Biochemist: The target is a DUF2294 domain-containing protein from Bacillota, possibly just one domain of it.

Its sequence is: MGQAAGIKVALIEGTVRSIAKKLYGKGPQNVRCTYPGGGVFIVRCEGVLSPLEKRLADEGGDEAVRTLKKIRYSLFVRERQLLSERLLDQDIRVETVLQDFCLVKDECIMVVVTEGY

The starting 64-residue minibinder is: MKKKEIKKLRKKYKPILKLIKKDIKEAEKSSSEEDKLEAEYGKRFIKLLKKQFKEKLKAIKKKQ

Predicted structure:
């Protein structure tokens, strides 16, 4: 690996926090990136819902929850694009990002597959 | 049939939009950076919500 894995972990964590703040109005309460090897980074985020989204889930009923999920999934496209772009600026070439979230647990997961490892 | 479907769709979206607008209004009363970001996200959320509504509206009209 061209950069030490610990440096890449820290860069990915910081970039994820920054993008979430920009896209969703707040960053996650916890971000933990781990490197199992093979150029693959696993990012687990906790506390990802904004106050608006928590109110929608609590007060808006089933239709509000469905709408919130659809909006989050549509924003994931842009989030993955921004992540790839910003990591490239840091000499981390992203091949793909796989992403999902769990509304009930208020958690998100990303699998960042990098090139040139 | 289209009119009934469109009216039903508006009934689903209107309360959601109202709740978001209330959240933005409350957040804008504060000068904190966190509340400014909340208001900004709320406005983006409304834009995306309206886009989804328009797409669903188009789908209803295309059925005929």
């Amino acid at each position: 690996m061209g950069q030490a894995a610990g440096i890449k972990v820290a860069l990915i964590e910081g970039t994820v926090r920054s993008i979430a703040k920009k896209l969703y109005g707040k960053g996650p309460q916890n971000v933990r990136c781990t490197y199992p090897g093979g150029g693959v980074f696993i990012v687990r985020c906790e506390g990802v819902l904004s106050p608006l989204e928590k109110r929608l889930a609590d007060e808006g009923g089933d239709e509000a929850v469905r709408t919130l999920k659809k909006i989050r999934y549509s924003l994931f496209v842009r989030e993955r694009q921004l992540l790839s772009e910003r990591l490239l600026d840091q000499d981390i070439r992203v091949e793909t990002v796989l992403q999902d979230f769990c509304l009930v647990k208020d958690e998100c997961i990303m699998v960042v597959v990098t090139e040139g490892y | 049939m289209k009119k009934k479907e469109i009216k039903k769709l508006r009934k689903k979206y209107k309360p959601i939009l109202k709740l978001i607008k209330k959240d933005i209004k409350e957040a804008e009363k504060s000068s904190s950076e966190e509340d400014k970001l909340e208001a900004e996200y709320g406005k983006r959320f409304i834009k995306l919500l309206k886009k989804q509504f328009k797409e669903k509206l188009k789908a209803i009209k295309k059925k005929q």

Where do they meet?

Structural biologist: At a mostly helical site, where target Leu52, Leu56, Leu68, Ile71 and Leu75 form a hydrophobic patch, with the positively charged Lys21, Arg55 and Lys70 nearby. The binder lays two helices across it. All structures and binding effects here are computed predictions, not laboratory measurements.

Biochemist: The first trial changes binder leucine 19 to serine, aspartate 23 to tryptophan, leucine 37 to tryptophan and glutamine 52 to tyrosine. Does that improve or spoil binding?

Structural biologist: It is predicted to spoil it badly. Leu19, on the binder's first helix, rests against target Leu56 and Glu59, while binder Asp23 pairs with target Arg55. Losing that hydrophobic cover and charge pair could hurt, but the variant cannot be placed reliably, so its contacts are unknown.

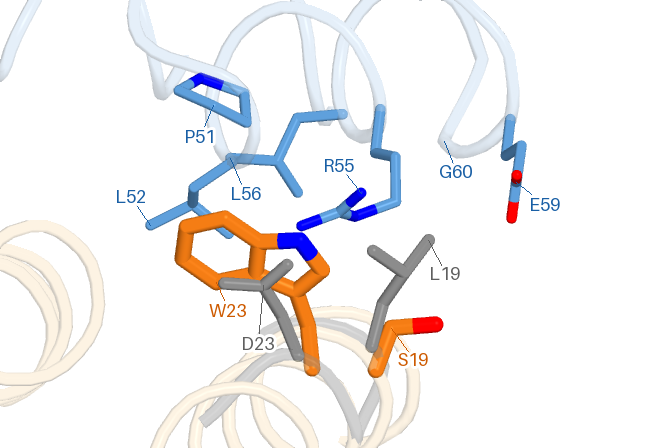
Aspartate 23 to tryptophan and leucine 19 to serine, overlaid on the earlier pose near target Arg55 and Leu56, with old side chains gray, new ones orange and target residues blue. Throughout, dashed lines are the polar contacts of just the one model drawn; the discussion ignores those that don't recur across predictions.

Biochemist: How do isoleucine 16 to phenylalanine, aspartate 23 to glutamine, leucine 37 to proline and leucine 48 to methionine alter the interaction?

Structural biologist: The modelled interaction is diminished, with no dependable arrangement. Binder Ile16 originally meets target Glu63 and Ala64, where a ring may fit poorly. Proline, lacking a backbone hydrogen-bond donor, might also disturb the second helix.

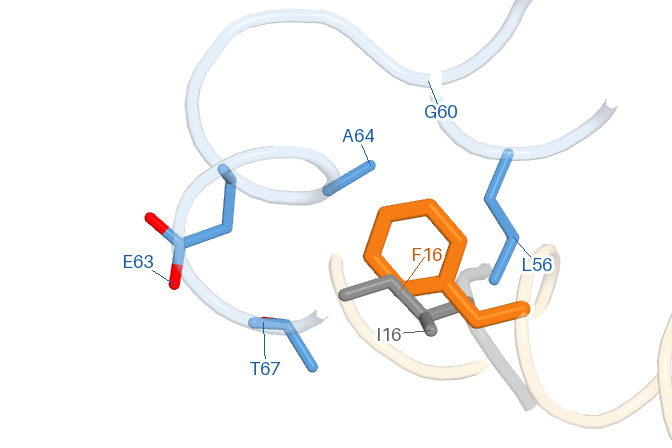
Isoleucine 16 to phenylalanine, beside target Glu63, Ala64 and Thr67.

Biochemist: Do tyrosine 41 to isoleucine, arginine 44 to methionine, phenylalanine 45 to leucine and leucine 49 to isoleucine make the association less stable?

Structural biologist: Yes, predicted stability falls. On the binder's second helix, Tyr41 hydrogen-bonds to target Glu53 and Phe45 sits in the hydrophobic patch. Smaller aliphatic replacements cannot make that bond and probably fill less space, though their placement is uncertain.

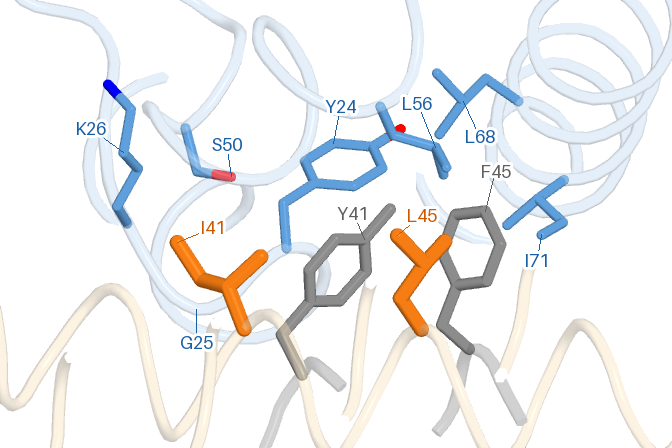
Tyrosine 41 to isoleucine and phenylalanine 45 to leucine, near target Tyr24, Leu56 and Ile71.

Biochemist: With isoleucine 16 to arginine, isoleucine 20 to valine, leucine 37 to isoleucine and phenylalanine 45 to methionine, is affinity gained or lost?

Structural biologist: Predicted affinity drops, and no clear binding mode emerges. Binder Ile20 and Phe45 both touch target Leu52 and Leu56 beforehand. Flexible methionine may replace the ring poorly, but this trial does not isolate it.

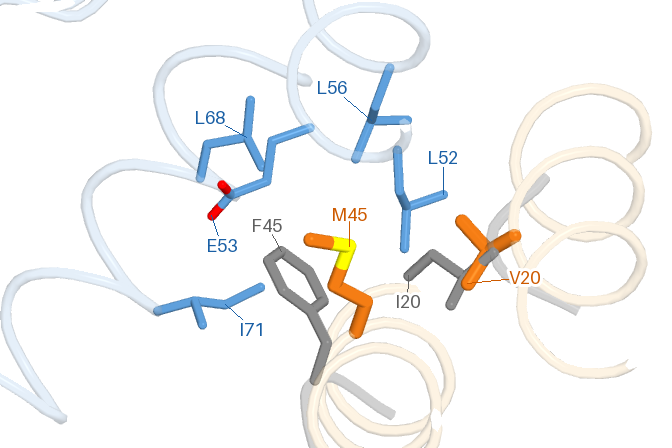
Phenylalanine 45 to methionine and isoleucine 20 to valine, beside target Leu52, Leu56 and Leu68.

Biochemist: Is the binder worse after aspartate 23 to serine and leucine 37 to aspartate?

Structural biologist: No, it is predicted to bind far better, and becomes the current lead. Binder Asp37 forms a salt bridge with target Lys21, which leucine merely touched. Binder Ser23 stays against target Leu52 and hydrogen-bonds to Arg55 in place of the old salt bridge. That arginine also trades its pairing with binder Glu38 for one with Glu26. Better matched polar partners probably help, though neither substitution can claim the gain alone.

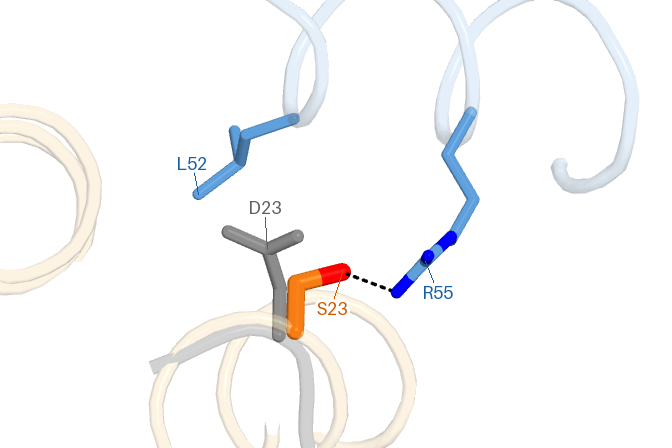
Aspartate 23 to serine, beside target Leu52 and Arg55.

Biochemist: On that lead, do lysine 12 to asparagine, isoleucine 20 to phenylalanine, phenylalanine 45 to tyrosine and leucine 49 to tyrosine help or spoil binding?

Structural biologist: They spoil predicted binding severely, leaving the geometry unresolved. Binder Phe45 and Leu49 both lean on target Ile71 in the current lead. Tyrosines could crowd this oily surface or bury hydroxyls without partners.

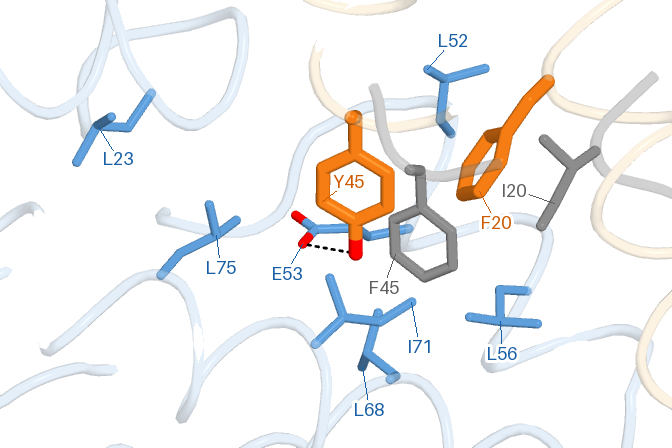
Phenylalanine 45 to tyrosine and isoleucine 20 to phenylalanine, near target Leu52, Leu56 and Ile71.

Biochemist: What do aspartate 37 to glutamine, glutamate 38 to proline, arginine 44 to methionine and phenylalanine 45 to asparagine do to the interaction?

Structural biologist: The computed interaction is greatly diminished. Binder Glu38 and Arg44 hydrogen-bond to the backbone of target Leu52 and Lys22, respectively. There is no trustworthy new structure, but these substitutions remove those bonding groups, the charge facing target Lys21 and the ring in the patch.

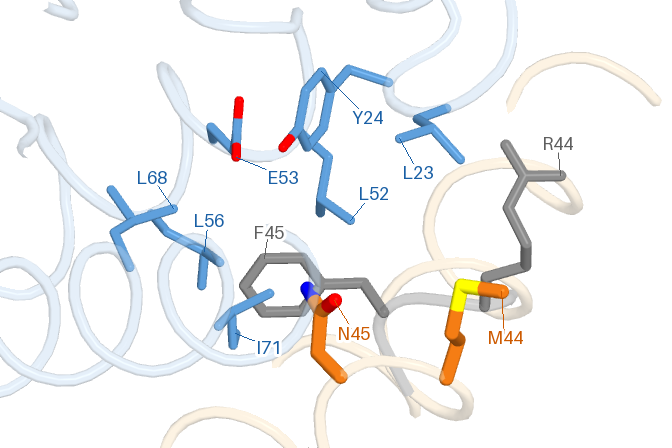
Phenylalanine 45 to asparagine and arginine 44 to methionine, near target Leu23, Leu52 and Ile71.

Biochemist: Do leucine 19 to asparagine, glutamate 26 to glutamine, glutamate 38 to aspartate and tyrosine 41 to leucine destabilize the association?

Structural biologist: Yes, it is expected to be much less stable, with no settled orientation. Binder Gln26 lacks the charge that paired with target Arg55, leucine cannot hydrogen-bond to target Glu53, and the shorter aspartate may not reach the target backbone.

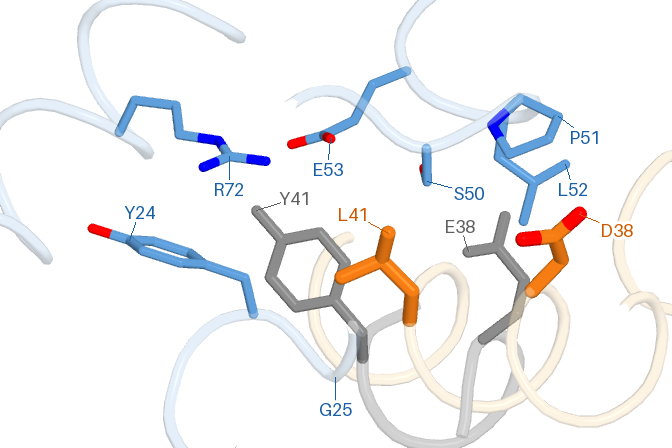
Tyrosine 41 to leucine and glutamate 38 to aspartate, near target Tyr24, Pro51 and Glu53.

Biochemist: Does affinity rise or fall with leucine 19 to asparagine, glutamate 26 to lysine, phenylalanine 45 to tyrosine and lysine 56 to glutamate?

Structural biologist: Predicted affinity falls steeply. The new contacts are unclear, but binder Lys26 could repel target Arg55, which glutamate attracted. Binder positions 19 and 45, both against target Leu56, also become more polar.

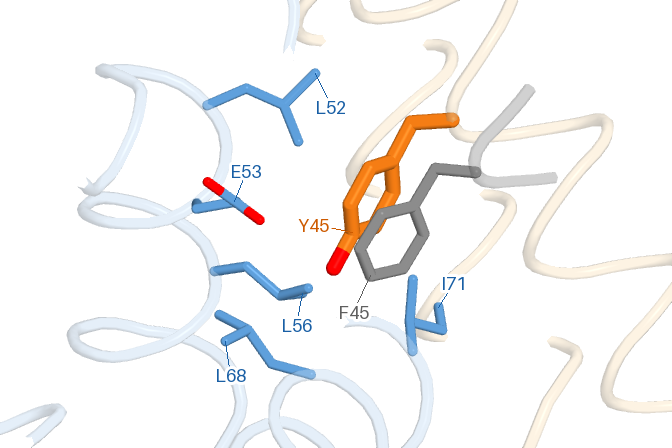
Phenylalanine 45 to tyrosine, among target Leu52, Leu56, Leu68 and Ile71.

Biochemist: After glutamate 38 to arginine and arginine 44 to methionine, is it worse than the current lead?

Structural biologist: Yes, far worse in the prediction, and without a reliable fit. Both original side chains hydrogen-bond to the target backbone. Methionine cannot stand in for arginine's donors, while arginine puts a bulky donor where an acceptor met target Leu52. Either could matter.

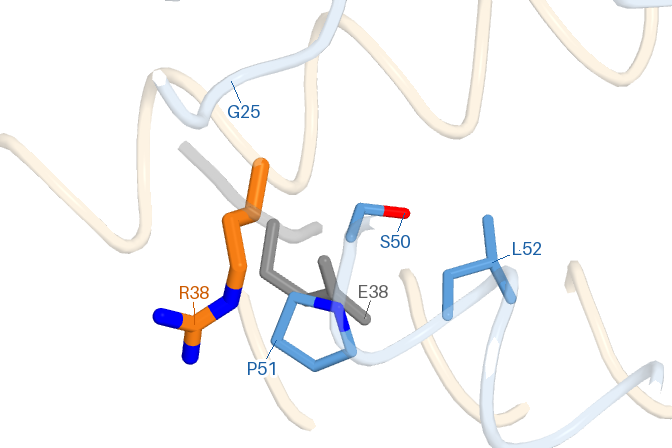
Glutamate 38 to arginine, beside target Gly25, Pro51 and Leu52.

Biochemist: Do leucine 19 to tyrosine, glutamate 26 to asparagine, tyrosine 41 to lysine and glutamine 52 to isoleucine improve or harm binding?

Structural biologist: They greatly harm modelled binding. Binder Tyr41 nestles against target Leu23, Tyr24, Ser50 and Glu53. Lysine might complement the glutamate but lacks the ring's broad face; with the complex poorly defined, that remains an inference.

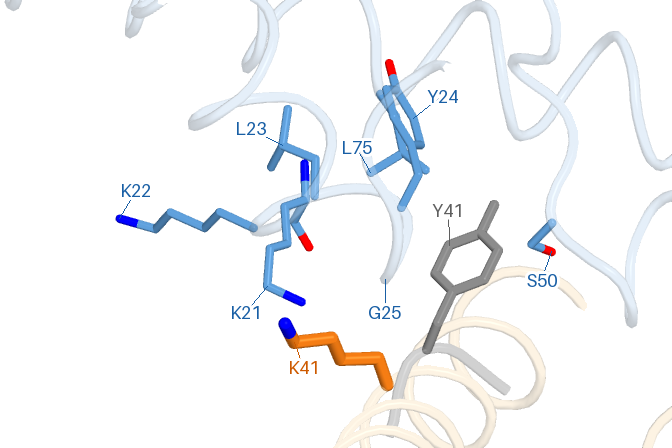
Tyrosine 41 to lysine, overlaid on the earlier pose near target Leu23, Tyr24 and Ser50.

Biochemist: How does the interaction respond to lysine 12 to glutamate, tyrosine 41 to leucine, leucine 48 to isoleucine and glutamine 52 to methionine?

Structural biologist: It is predicted to weaken sharply, with no convincing placement. The tyrosine is lost again, and binder Glu12 could repel target Glu63, which the lysine touched.

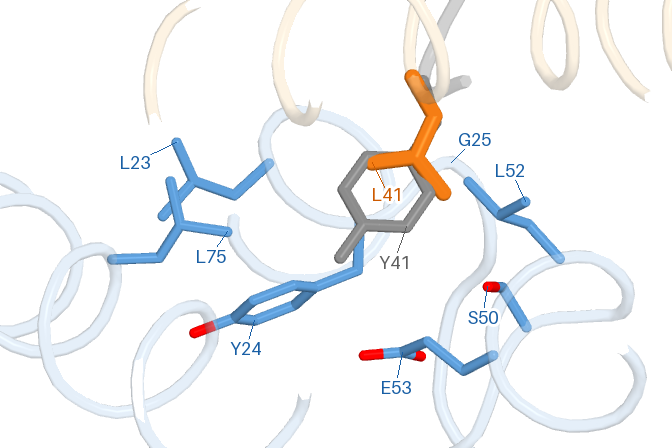
Tyrosine 41 to leucine, beside target Leu23, Tyr24 and Glu53.

Biochemist: Is the association less stable with tyrosine 13 to phenylalanine, glutamate 26 to aspartate, glutamate 38 to glutamine and lysine 56 to glutamate?

Structural biologist: No, it is predicted to be more stable, and all four substitutions enter the current lead. Binder Glu56 replaces a like-charge encounter with target Lys70 with a salt bridge. Binder Gln38, whose amide can donate hydrogen bonds, engages the backbone of target Tyr24 and Gly25 instead of Leu52. Binder Asp26 keeps the bridge to target Arg55, and position 13 still makes no lasting contact. Target Glu63 gains a bridge to binder Lys12 but loses touch with Ile16. Charge matching plausibly contributes, although Glu56 also appeared in an earlier losing combination.

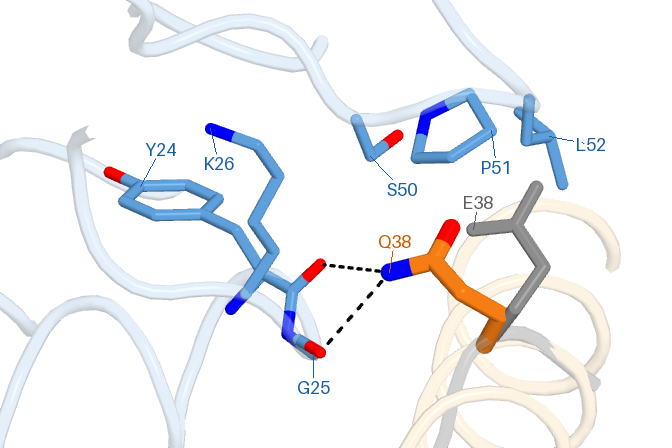
Glutamate 38 to glutamine, beside target Tyr24, Gly25 and Pro51.

Biochemist: Does that lead gain or lose affinity with serine 23 to alanine, glutamine 38 to aspartate, leucine 48 to methionine and glutamate 56 to tyrosine?

Structural biologist: Computed affinity drops sharply, and the docking is uncertain. The likely costs are serine's hydrogen bond to target Arg55, glutamine's bonds to the target backbone and the salt bridge to target Lys70.

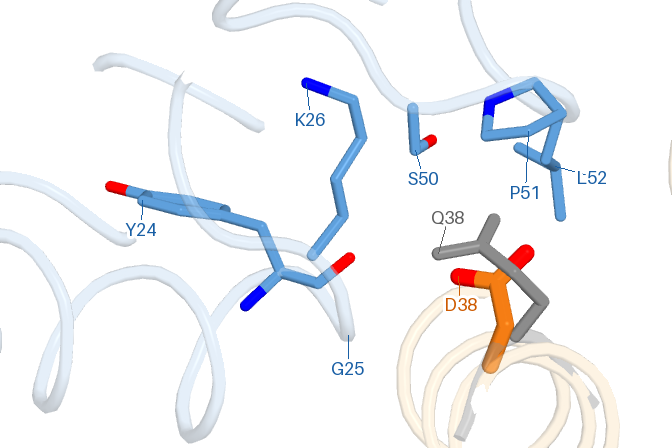
Glutamine 38 to aspartate, overlaid on the earlier pose near target Tyr24, Gly25 and Pro51.

Biochemist: Do isoleucine 20 to valine, glutamine 38 to methionine, leucine 48 to alanine and glutamine 52 to tyrosine improve or spoil binding?

Structural biologist: They are expected to spoil it badly. No firm structure shows why, but methionine lacks glutamine's amide, and alanine probably uncovers target Ile71 and Leu75, which binder Leu48 contacts.

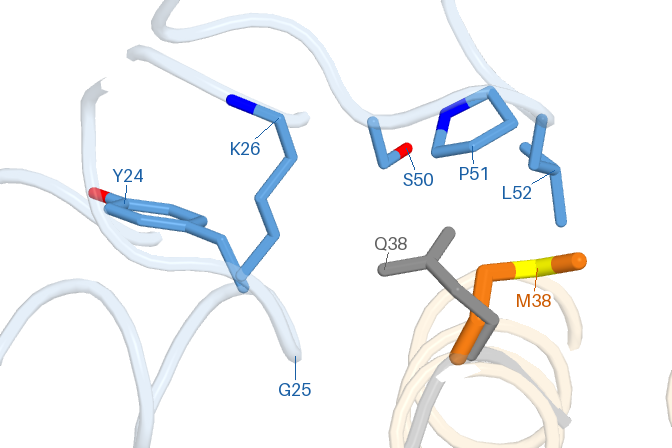
Glutamine 38 to methionine, beside target Tyr24, Gly25 and Pro51.

Biochemist: How do isoleucine 20 to valine, lysine 22 to isoleucine, serine 30 to glutamate and glutamine 52 to leucine alter the interaction?

Structural biologist: The predicted interaction is enhanced, making this the current lead. Binder Ile22 only grazes target Arg55 but removes a positive charge beside it. Binder Val20 touches target Leu56 as well as Leu52. The binder's own Leu52 lies against target Lys70, as glutamine did, and its loop position 30 still has no persistent contact. Reduced repulsion and adjusted packing may both help.

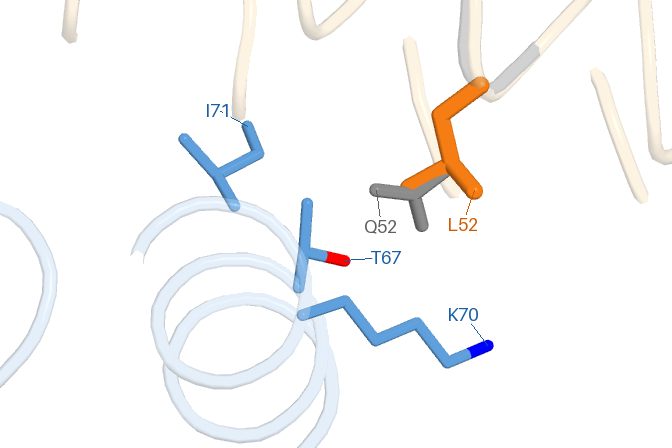
Glutamine 52 to leucine, beside target Thr67, Lys70 and Ile71.

Biochemist: Is binding worse after leucine 19 to threonine, serine 23 to tyrosine, aspartate 26 to tryptophan and phenylalanine 45 to valine?

Structural biologist: Yes, predicted binding is far worse. Binder Val45 reaches only target Leu52, giving up Leu56, Leu68 and Ile71. Binder Thr19 and Tyr23 still touch the target, but Trp26 has no stable contact, and target Arg55 loses its hydrogen bond and salt bridge to positions 23 and 26. Both kinds of loss probably contribute.

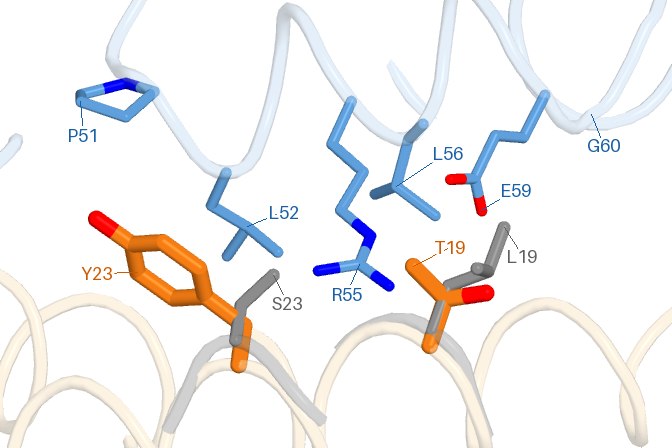
Leucine 19 to threonine and serine 23 to tyrosine, near target Pro51, Leu52, Arg55 and Leu56.

Biochemist: Which design is best overall?

Structural biologist: The one from the sixteenth trial, which also carries the substitutions of the fifth and thirteenth. It has a confidently modelled interface and is predicted to bind far better than the start.

Its sequence is: MKKKEIKKLRKKFKPILKLVKISIKDAEKESSEEDKDQAEYGKRFIKLLKKLFKEELKAIKKKQ

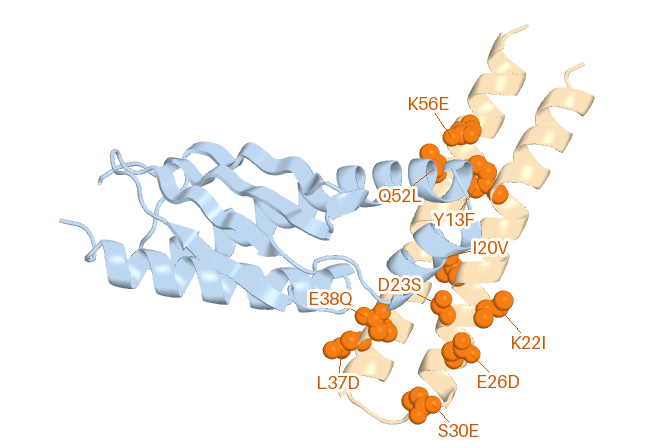
The final complex, with the target pale blue, the binder pale orange and side chains that differ from the start as orange spheres.

Biochemist: What does this target want from a binder?

Structural biologist: The predictions favor an aromatic centre: binder Phe45 in the hydrophobic patch and Tyr41 bonded to target Glu53, surrounded by aliphatic side chains at binder positions 16, 19, 20, 48 and 49. Binder Gln38 and Arg44 supply hydrogen bonds to the target backbone.

At the rim, they favor acids at binder positions 26 and 56, facing target Arg55 and Lys70, with a small polar residue at binder position 23. Binder Asp37 is also retained, though its bridge to target Lys21 is absent from the final model.

They argue against replacing either central aromatic, putting proline in the second helix or bulk at position 23, and setting positive charges opposite the target's basic residues. Since the substitutions always come in groups, these preferences are inferred from combinations.